The target is the aspartate carbamoyltransferase regulatory chain from Archaeoglobi.

Target sequence: MNDVKHLVISKIKDGTVIDHITPGLAILVLKILGIKPKSSEAVSMAMNVESAKMGKKDIVKVEGKYIGDQELNKIALIAPEATINLIQNYEIIRKFNVKPPEVVENIIKCPNPNCISNSNEPIKSRFRIFLDESRVKAVCDYCGRKLINLEDYI

Starting minibinder: NVRITELYKDGGQLTLRYTEDDGTSTLAFYADGKPVAQLITYPDGREVANIITYEDGKKKVRTINLDNN

Here is the predicted structure of the unmutated complex.
């Protein structure tokens, strides 16, 4: 009948809860974490829920997954107010807020087709990052293109 | 035809993983019985995210191409 793996997730034993995600962007956080249709992690997601801090937020819970520095940097670019909760044995063992980096290389693709970073030369993209009214903005160091919805370019 | 491989419940949220006969694999998220997001891997390896919202009862889908990773 059911060769289906069934899990009821109210709490996670070991893993990560990412709170205060920019509304609408939880699915991209899953992408950053490498969650795929065929991967085996138990995942739940709440979208556009009430937040005293932000008005509205998204939340992701992933069992069996911990976050590296590269993933943290990418998350911080799209969800600059995010709170990371690391959980072991049903307890939060570490809780911290992400911090957007000041400069990123080879993370953002410049949308200017004439930018030297989009040429055939081996030049990595380079963007300076600004936090403006809780929104992350980026400026290309080569062509000066300004980006305000970074989720489209990562 | 679809083959459900995993089902998770977390309050009003439901997560399903399933595979279709052509090999398409989907990770789907539901809130209160309505789909709200999907991650899809097609047999040729293309990856897509759908974000689904509802305005005045009308379903709106934003599709994001994930192939450039």
């Amino acid at each position: 009948m059911n060769d289906v793996k069934h899990l009821v997730i109210s709490k996670i034993k070991d893993g990560t809860v990412i709170d205060h995600i920019t509304p609408g962007l939880a699915i991209l956080v899953l992408k950053i974490l490498g969650i795929k249709p065929k991967s085996s992690e138990a995942v739940s997601m709440a979208m556009n829920v009430e937040s005293a801090k932000m008005g509205k937020k998204d939340i992701v819970k992933v069992e069996g997954k911990y976050i590296g520095d590269q993933e943290l940097n990418k998350i911080a670019l799209i969800a600059p107010e995010a709170t990371i909760n690391l959980i072991q044995n049903y307890e939060i063992i570490r809780k911290f807020n992400v911090k957007p980096p000041e400069v990123v290389e080879n993370i953002i693709k410049c949308p200017n087709p004439n930018c030297i970073s989009n040429s055939n030369e081996p030049i990595k993209s380079r963007f300076r990052i600004f936090l403006d009214e809780s929104r992350v903005k980026a400026v290309c160091d080569y062509c000066g293109r300004k980006l305000i919805n970074l989720e489209d370019y990562i | 035809n679809v083959r459900i491989t995993e089902l998770y419940k977390d309050g009003g949220q439901l997560t399903l993983r399933y595979t279709e006969d052509d090999g398409t694999s989907t990770l789907a998220f539901y809130a209160d019985g309505k789909p709200v997001a999907q991650l899809i891997t097609y047999p040729d390896g293309r990856e897509v995210a759908n974000i689904i919202t509802y305005e005045d009862g009308k379903k709106k889908v934003r599709t994001i191409n994930l192939d450039n990773n």

The structures and binding outcomes below are all predictions, with no experimental measurement behind them.

## Step 1: Positions 17, 27 and 54

The binder receives lysine in place of Arg17, valine in place of Leu27 and phenylalanine in place of Tyr54. Arg17 hydrogen-bonds to target Ser39 and Glu41, also forming a salt bridge with the latter. Leu27 rests against target Pro37, and Tyr54 has no steady contact.

The predicted interface is far less stable, so the starting design remains the baseline. No reliable pose emerges. Lysine cannot reproduce arginine's fan of hydrogen bonds, but any of the replacements could be responsible.

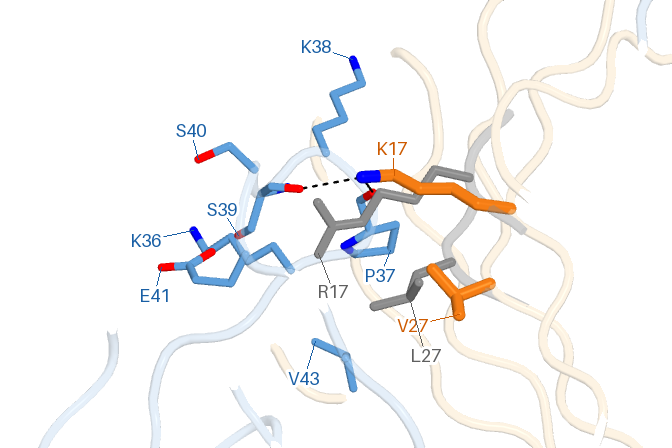
Lysine at 17 and valine at 27 near target Pro37, Ser39 and Glu41, with old side chains gray, new ones orange and target residues blue. Only one of the repeated predictions is pictured each time, with dashes for its possible hydrogen bonds; the text follows the consensus of the predictions, so the two can differ.

## Step 2: Position 39

Isoleucine goes in place of binder Leu39, which touches target Ile27 and Pro37.

Introducing it raises the predicted affinity, and this design becomes the baseline. Ile39 keeps those contacts and adds target Leu30, suggesting that its shape better fits this hydrophobic patch.

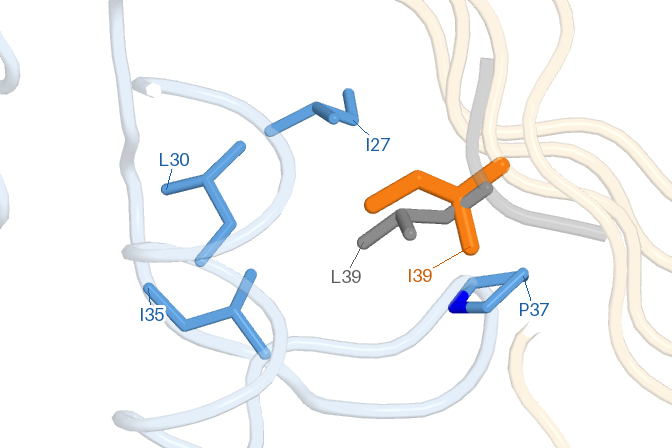
Isoleucine at 39 with target Ile27, Leu30 and Pro37.

## Step 3: Position 11

Here aspartate is examined in place of Gly11, a binder loop residue with no steady target contact.

Modelled binding is greatly diminished, and the baseline stands. The variant has no dependable pose, which the contacts do not explain.

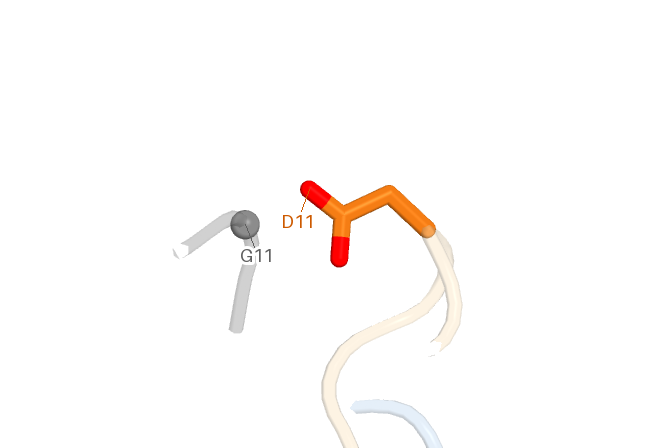
Aspartate at 11, overlaid on the earlier pose, with no target residue close enough to draw.

## Step 4: Positions 6, 11 and 37

The binder takes glutamine in place of Glu6, aspartate in place of Gly11 and methionine in place of Ala37. Glu6 grazes target Lys5 and Ser40, Gly11 has no steady partner, and Ala37 only brushes target Ile27, Met45 and Met47.

Together they help computed binding, and all three enter the baseline. Gln6 hydrogen-bonds to the backbone of target Ser40, while Met37 settles against target Ile27 and Met45. Binder Tyr8 gains target Val43 and Glu63, and binder Val36 gains target Met47. The new hydrogen bonds and fuller packing may both contribute. Asp11, still without steady contact, is tolerated in this combination.

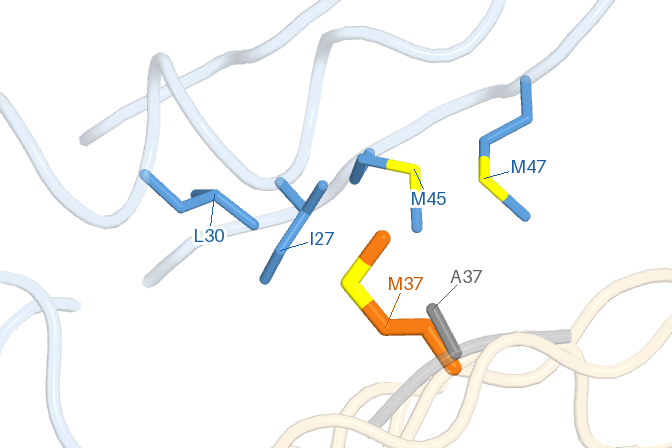
Methionine at 37 with target Ile27, Met45 and Met47.

## Step 5: Position 6

Leucine is tried in place of binder Gln6, which hydrogen-bonds to the backbone of target Ser40.

Binding drops sharply, per the model, and the baseline is kept. No convincing pose remains, perhaps partly because leucine's side chain cannot form hydrogen bonds.

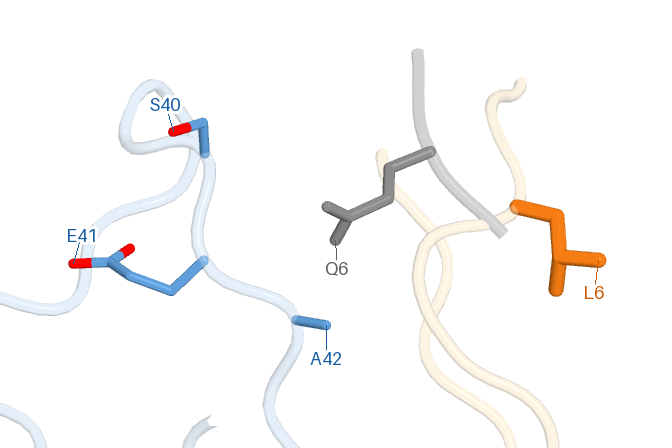
Leucine at 6, overlaid on the earlier pose, near target Ser40, Glu41 and Ala42.

## Step 6: Position 10

Glutamine goes in place of binder Asp10, which hydrogen-bonds to target Ser44 and forms a salt bridge with target Lys61.

The predicted interface is much less stable, and the replacement is dropped. The binder cannot be placed with confidence. Longer and uncharged, glutamine gives up the salt bridge and may fit poorly beside the serine.

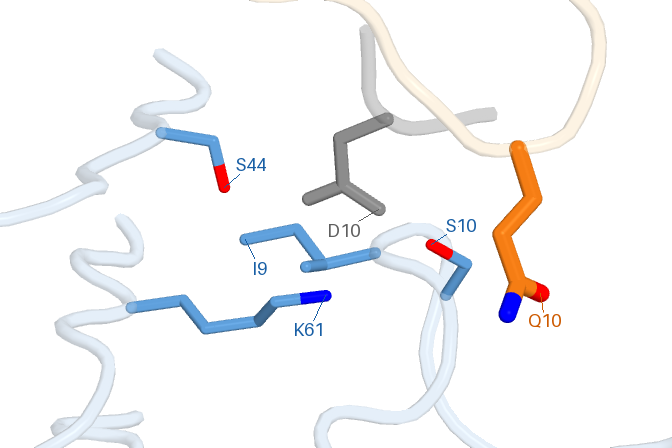
Glutamine at 10, overlaid on the earlier pose, near target Ser44 and Lys61.

## Step 7: Positions 11, 27 and 37

The binder receives phenylalanine in place of Asp11 and isoleucine in place of both Leu27 and Met37. Asp11 has no steady contact, Leu27 touches target Pro37 and Val43, and Met37 touches target Ile27 and Met45.

Introducing these greatly lowers the predicted affinity, so the baseline holds. Phe11 reaches target Ser44, Met45, Ala46, Ile59 and Lys61, and Ile37 adds target Met47. However, binder Ile27 loses target Val43, binder Tyr8 loses its bond to target Glu63, and binder Ile51 loses target Ile27 and Met47. The new contacts apparently fail to offset the disturbance.

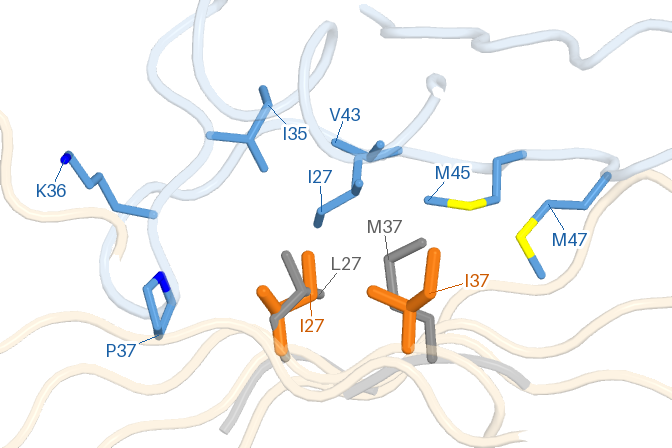
Isoleucines at 27 and 37 with target Ile27, Pro37, Val43, Met45 and Met47.

## Step 8: Positions 29 and 66

Here tyrosine is examined in place of binder Phe29, with serine in place of Leu66. Phe29 lies against target Leu30, Val43, Ser44 and Met45. Leu66 touches target Ile27, and its backbone hydrogen-bonds to target Lys31.

Modelled binding is severely diminished, and neither is retained. The pose is unresolved. Burying a hydroxyl among nonpolar residues could be costly, as could removing leucine's packing.

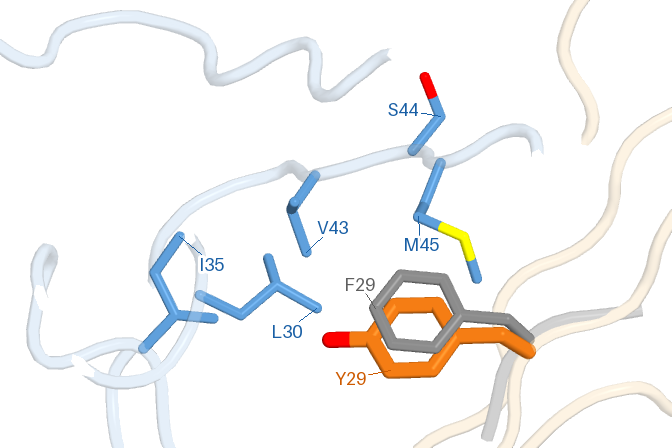
Tyrosine at 29, overlaid on the earlier pose, near target Leu30, Val43 and Met45.

## Step 9: Positions 11, 39 and 69

The binder takes asparagine in place of Asp11, phenylalanine in place of Ile39 and valine in place of Asn69. Only Ile39 has steady contacts, with target Ile27, Leu30 and Pro37.

The combination badly hurts computed binding and is discarded. No trustworthy pose appears. An aromatic ring may crowd the space isoleucine fills, though its effect is not isolated.

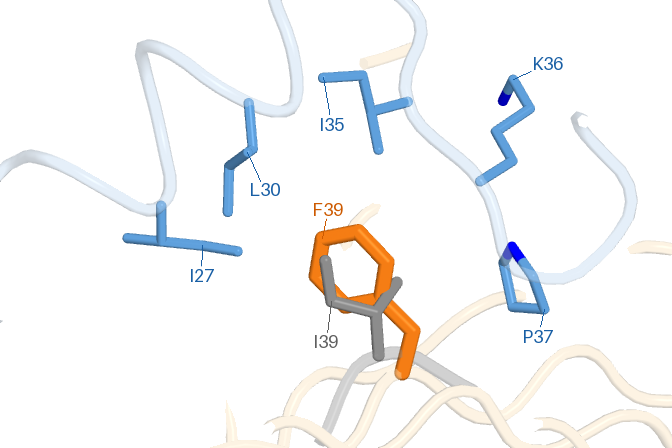
Phenylalanine at 39, overlaid on the earlier pose, near target Ile27, Leu30 and Pro37.

## Step 10: Positions 10, 11 and 41

Leucine is tried in place of binder Asp10, glutamate in place of Asp11 and serine in place of Thr41. Asp10 engages target Ser44 and Lys61, Asp11 has no steady partner, and Thr41 touches target Pro37.

Binding drops, per the model, leaving the baseline unchanged. The pose shifts: Leu10 lies against target Ser44, Met45, Ala46, Ile59 and Lys61, Glu11 reaches target Ala46 and Ile59, and Ser41 adds target Lys38. The salt bridge disappears, as do hydrogen bonds from binder positions 8, 10 and 15. Extra packing seems a poor substitute for these polar links.

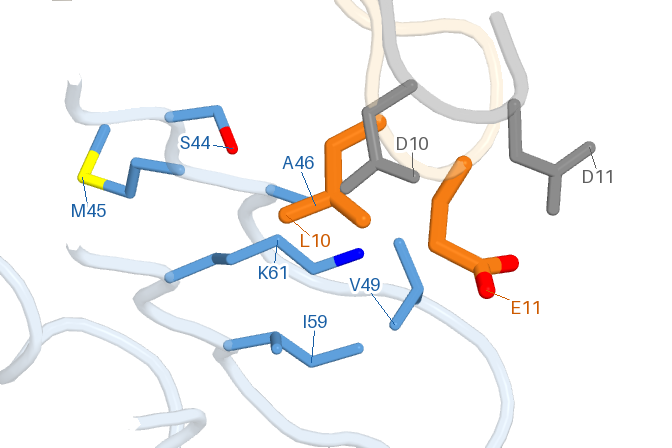
Leucine at 10 and glutamate at 11 near target Ser44, Ala46, Ile59 and Lys61, with the old binder overlaid on the new pose.

## Step 11: Positions 9 and 26

Isoleucine goes in place of both binder Lys9, which has no steady contact, and Thr26, which grazes target Pro37.

The predicted interface is more stable, and both join the baseline. Neither gains a contact, and binder Ile51 loses target Ile27, so contacts do not explain the result. Isoleucine favors β-strands and might steady the binder's sheet.

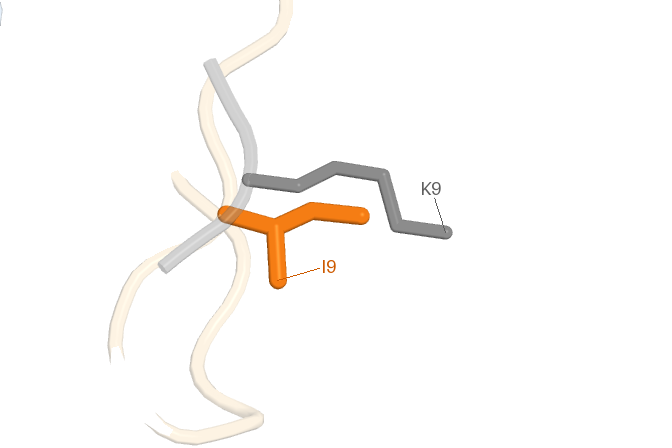
Isoleucine at 9, with no target residue close enough to draw.

## Step 12: Position 13

The binder receives isoleucine in place of Gln13, which lightly touches target Met45 and Ala46.

Introducing it lowers the predicted affinity steeply, so glutamine stays. No reliable pose is found, a loss that such faint contacts do not explain.

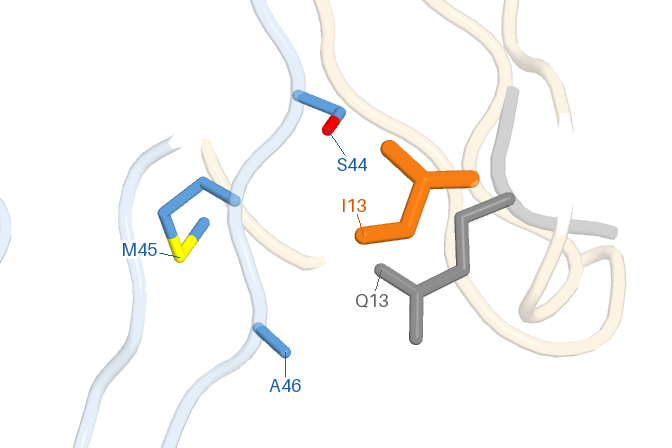
Isoleucine at 13, overlaid on the earlier pose, near target Ser44, Met45 and Ala46.

## Step 13: Position 47

Here glutamine is examined in place of binder Glu47, the salt-bridge partner of target Lys36.

Modelled binding is greatly diminished, and glutamate stays. The pose becomes uncertain. Because the side chains are nearly the same shape, the lost charge is the likely cause.

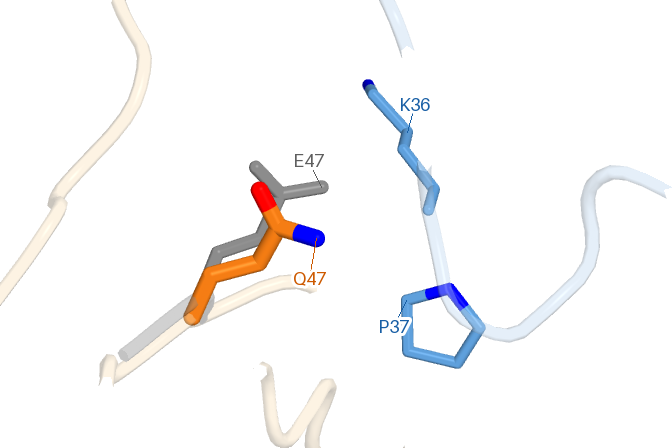
Glutamine at 47, overlaid on the earlier pose, near target Lys36 and Pro37.

## Step 14: Positions 27 and 37

The binder takes arginine in place of Leu27 and alanine in place of Met37. Leu27 contacts target Pro37 and Val43, while Met37 contacts target Ile27, Met45 and Met47.

The pair severely hurts computed binding and is set aside. No dependable pose remains. Arginine brings charge to a nonpolar patch and alanine removes packing, so either could contribute.

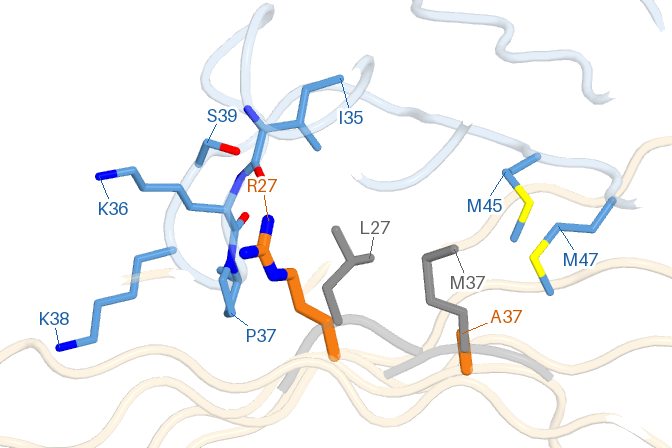
Arginine at 27 and alanine at 37, overlaid on the earlier pose, near target Pro37, Met45 and Met47.

## Step 15: Positions 13 and 36

Valine is tried in place of binder Gln13, and isoleucine in place of Val36. Gln13 brushes target Met45 and Ala46, and Val36 touches target Met47.

Binding drops sharply, per the model, and the baseline stands. Val13 grazes target Ser44 and Met45, Ile36 trades target Met47 for Met45, and binder Tyr8 gains a hydrogen bond to the backbone of target Val43. These modest changes leave the large loss unexplained.

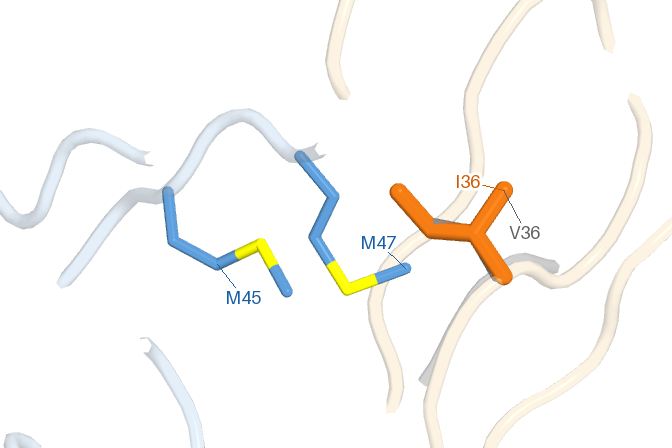
Isoleucine at 36 with target Met45 and Met47.

## Step 16: Positions 13, 17 and 68

The binder receives serine in place of Gln13, lysine in place of Arg17 and aspartate in place of Asn68. Gln13 skims target Met45 and Ala46, and Asn68 skims target Lys31. Arg17 hydrogen-bonds to the backbone of target Lys36, Pro37, Ser39 and Glu41.

The predicted interface is far less stable, and none is kept. The binder has no convincing pose. Lysine probably cannot sustain arginine's network, although replacing Gln13 is also suspect.

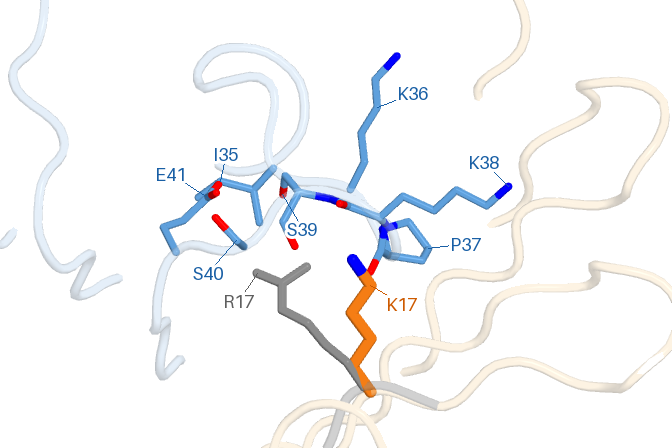
Lysine at 17, overlaid on the earlier pose, near target Lys36, Pro37, Ser39 and Glu41.

## Step 17: Positions 66 and 68

Tryptophan goes in place of binder Leu66, and isoleucine in place of Asn68. Leu66 contacts target Ile27 and Lys31, which Asn68 also grazes.

Introducing them lowers the predicted affinity, so the baseline holds. Trp66 touches target Ile27, Leu30 and Lys31 and hydrogen-bonds to the backbone of target Ile35, while Ile68 reaches target Gly34 and Lys36. Meanwhile binder Ser25, Met37 and Ile39 lose target Pro37, Met47 and Ile27, respectively. Added bulk at the edge may loosen the central packing.

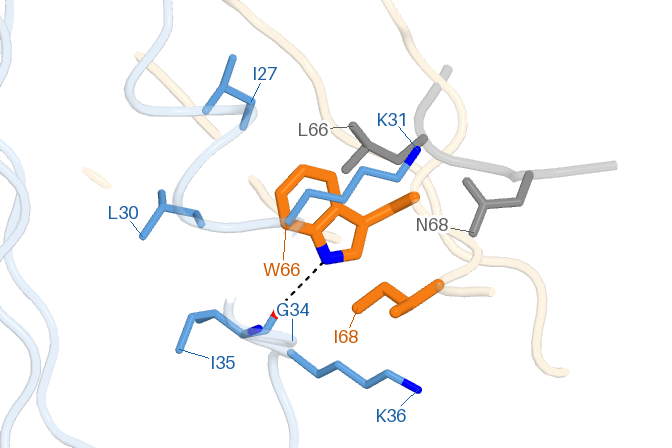
Tryptophan at 66 and isoleucine at 68 with target Ile27, Leu30, Lys31, Ile35 and Lys36.

## What the predictions favor

The best design comes from step 11 and is predicted to bind far better than the start. It carries Gln6, Ile9, Asp11, Ile26, Met37 and Ile39.

Final sequence: NVRITQLYIDDGQLTLRYTEDDGTSILAFYADGKPVMQIITYPDGREVANIITYEDGKKKVRTINLDNN

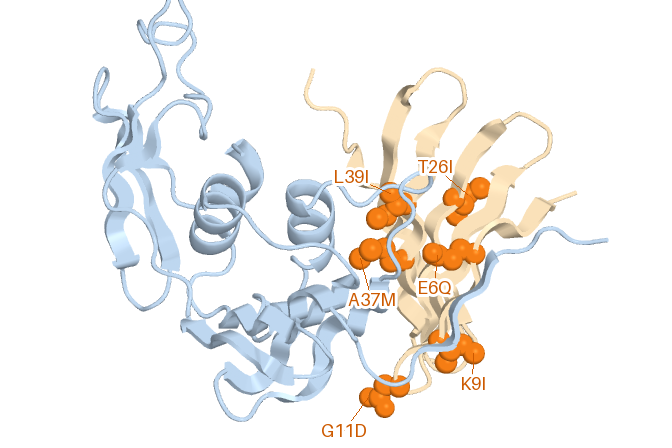
The final complex, with the target pale blue, the binder pale orange and side chains that differ from the start as orange spheres.

The predictions favor close-fitting nonpolar side chains over target Ile27, Leu30, Pro37, Val43, Met45 and Met47. Binder Leu27, Phe29, Val36, Met37, Ile39 and Leu66 supply them, with isoleucine preferred to leucine at 39.

Around this patch, the models favor specific polar partners: binder Asp10 for target Ser44 and Lys61, Glu47 for target Lys36, Gln6 for the backbone of target Ser40, and Arg17 for the backbone of the target loop from Lys36 to Glu41. Binder Gln13 is best retained despite its faint contacts.

They argue against neutralizing either acidic partner or making position 6 nonpolar. Less certainly, since these replacements come only in combinations, they disfavor lysine at 17, polar groups at 27 or 29, and large aromatics at 11, 39 or 66. Added contacts bring no predicted benefit in the variants that sacrifice established ones to make them.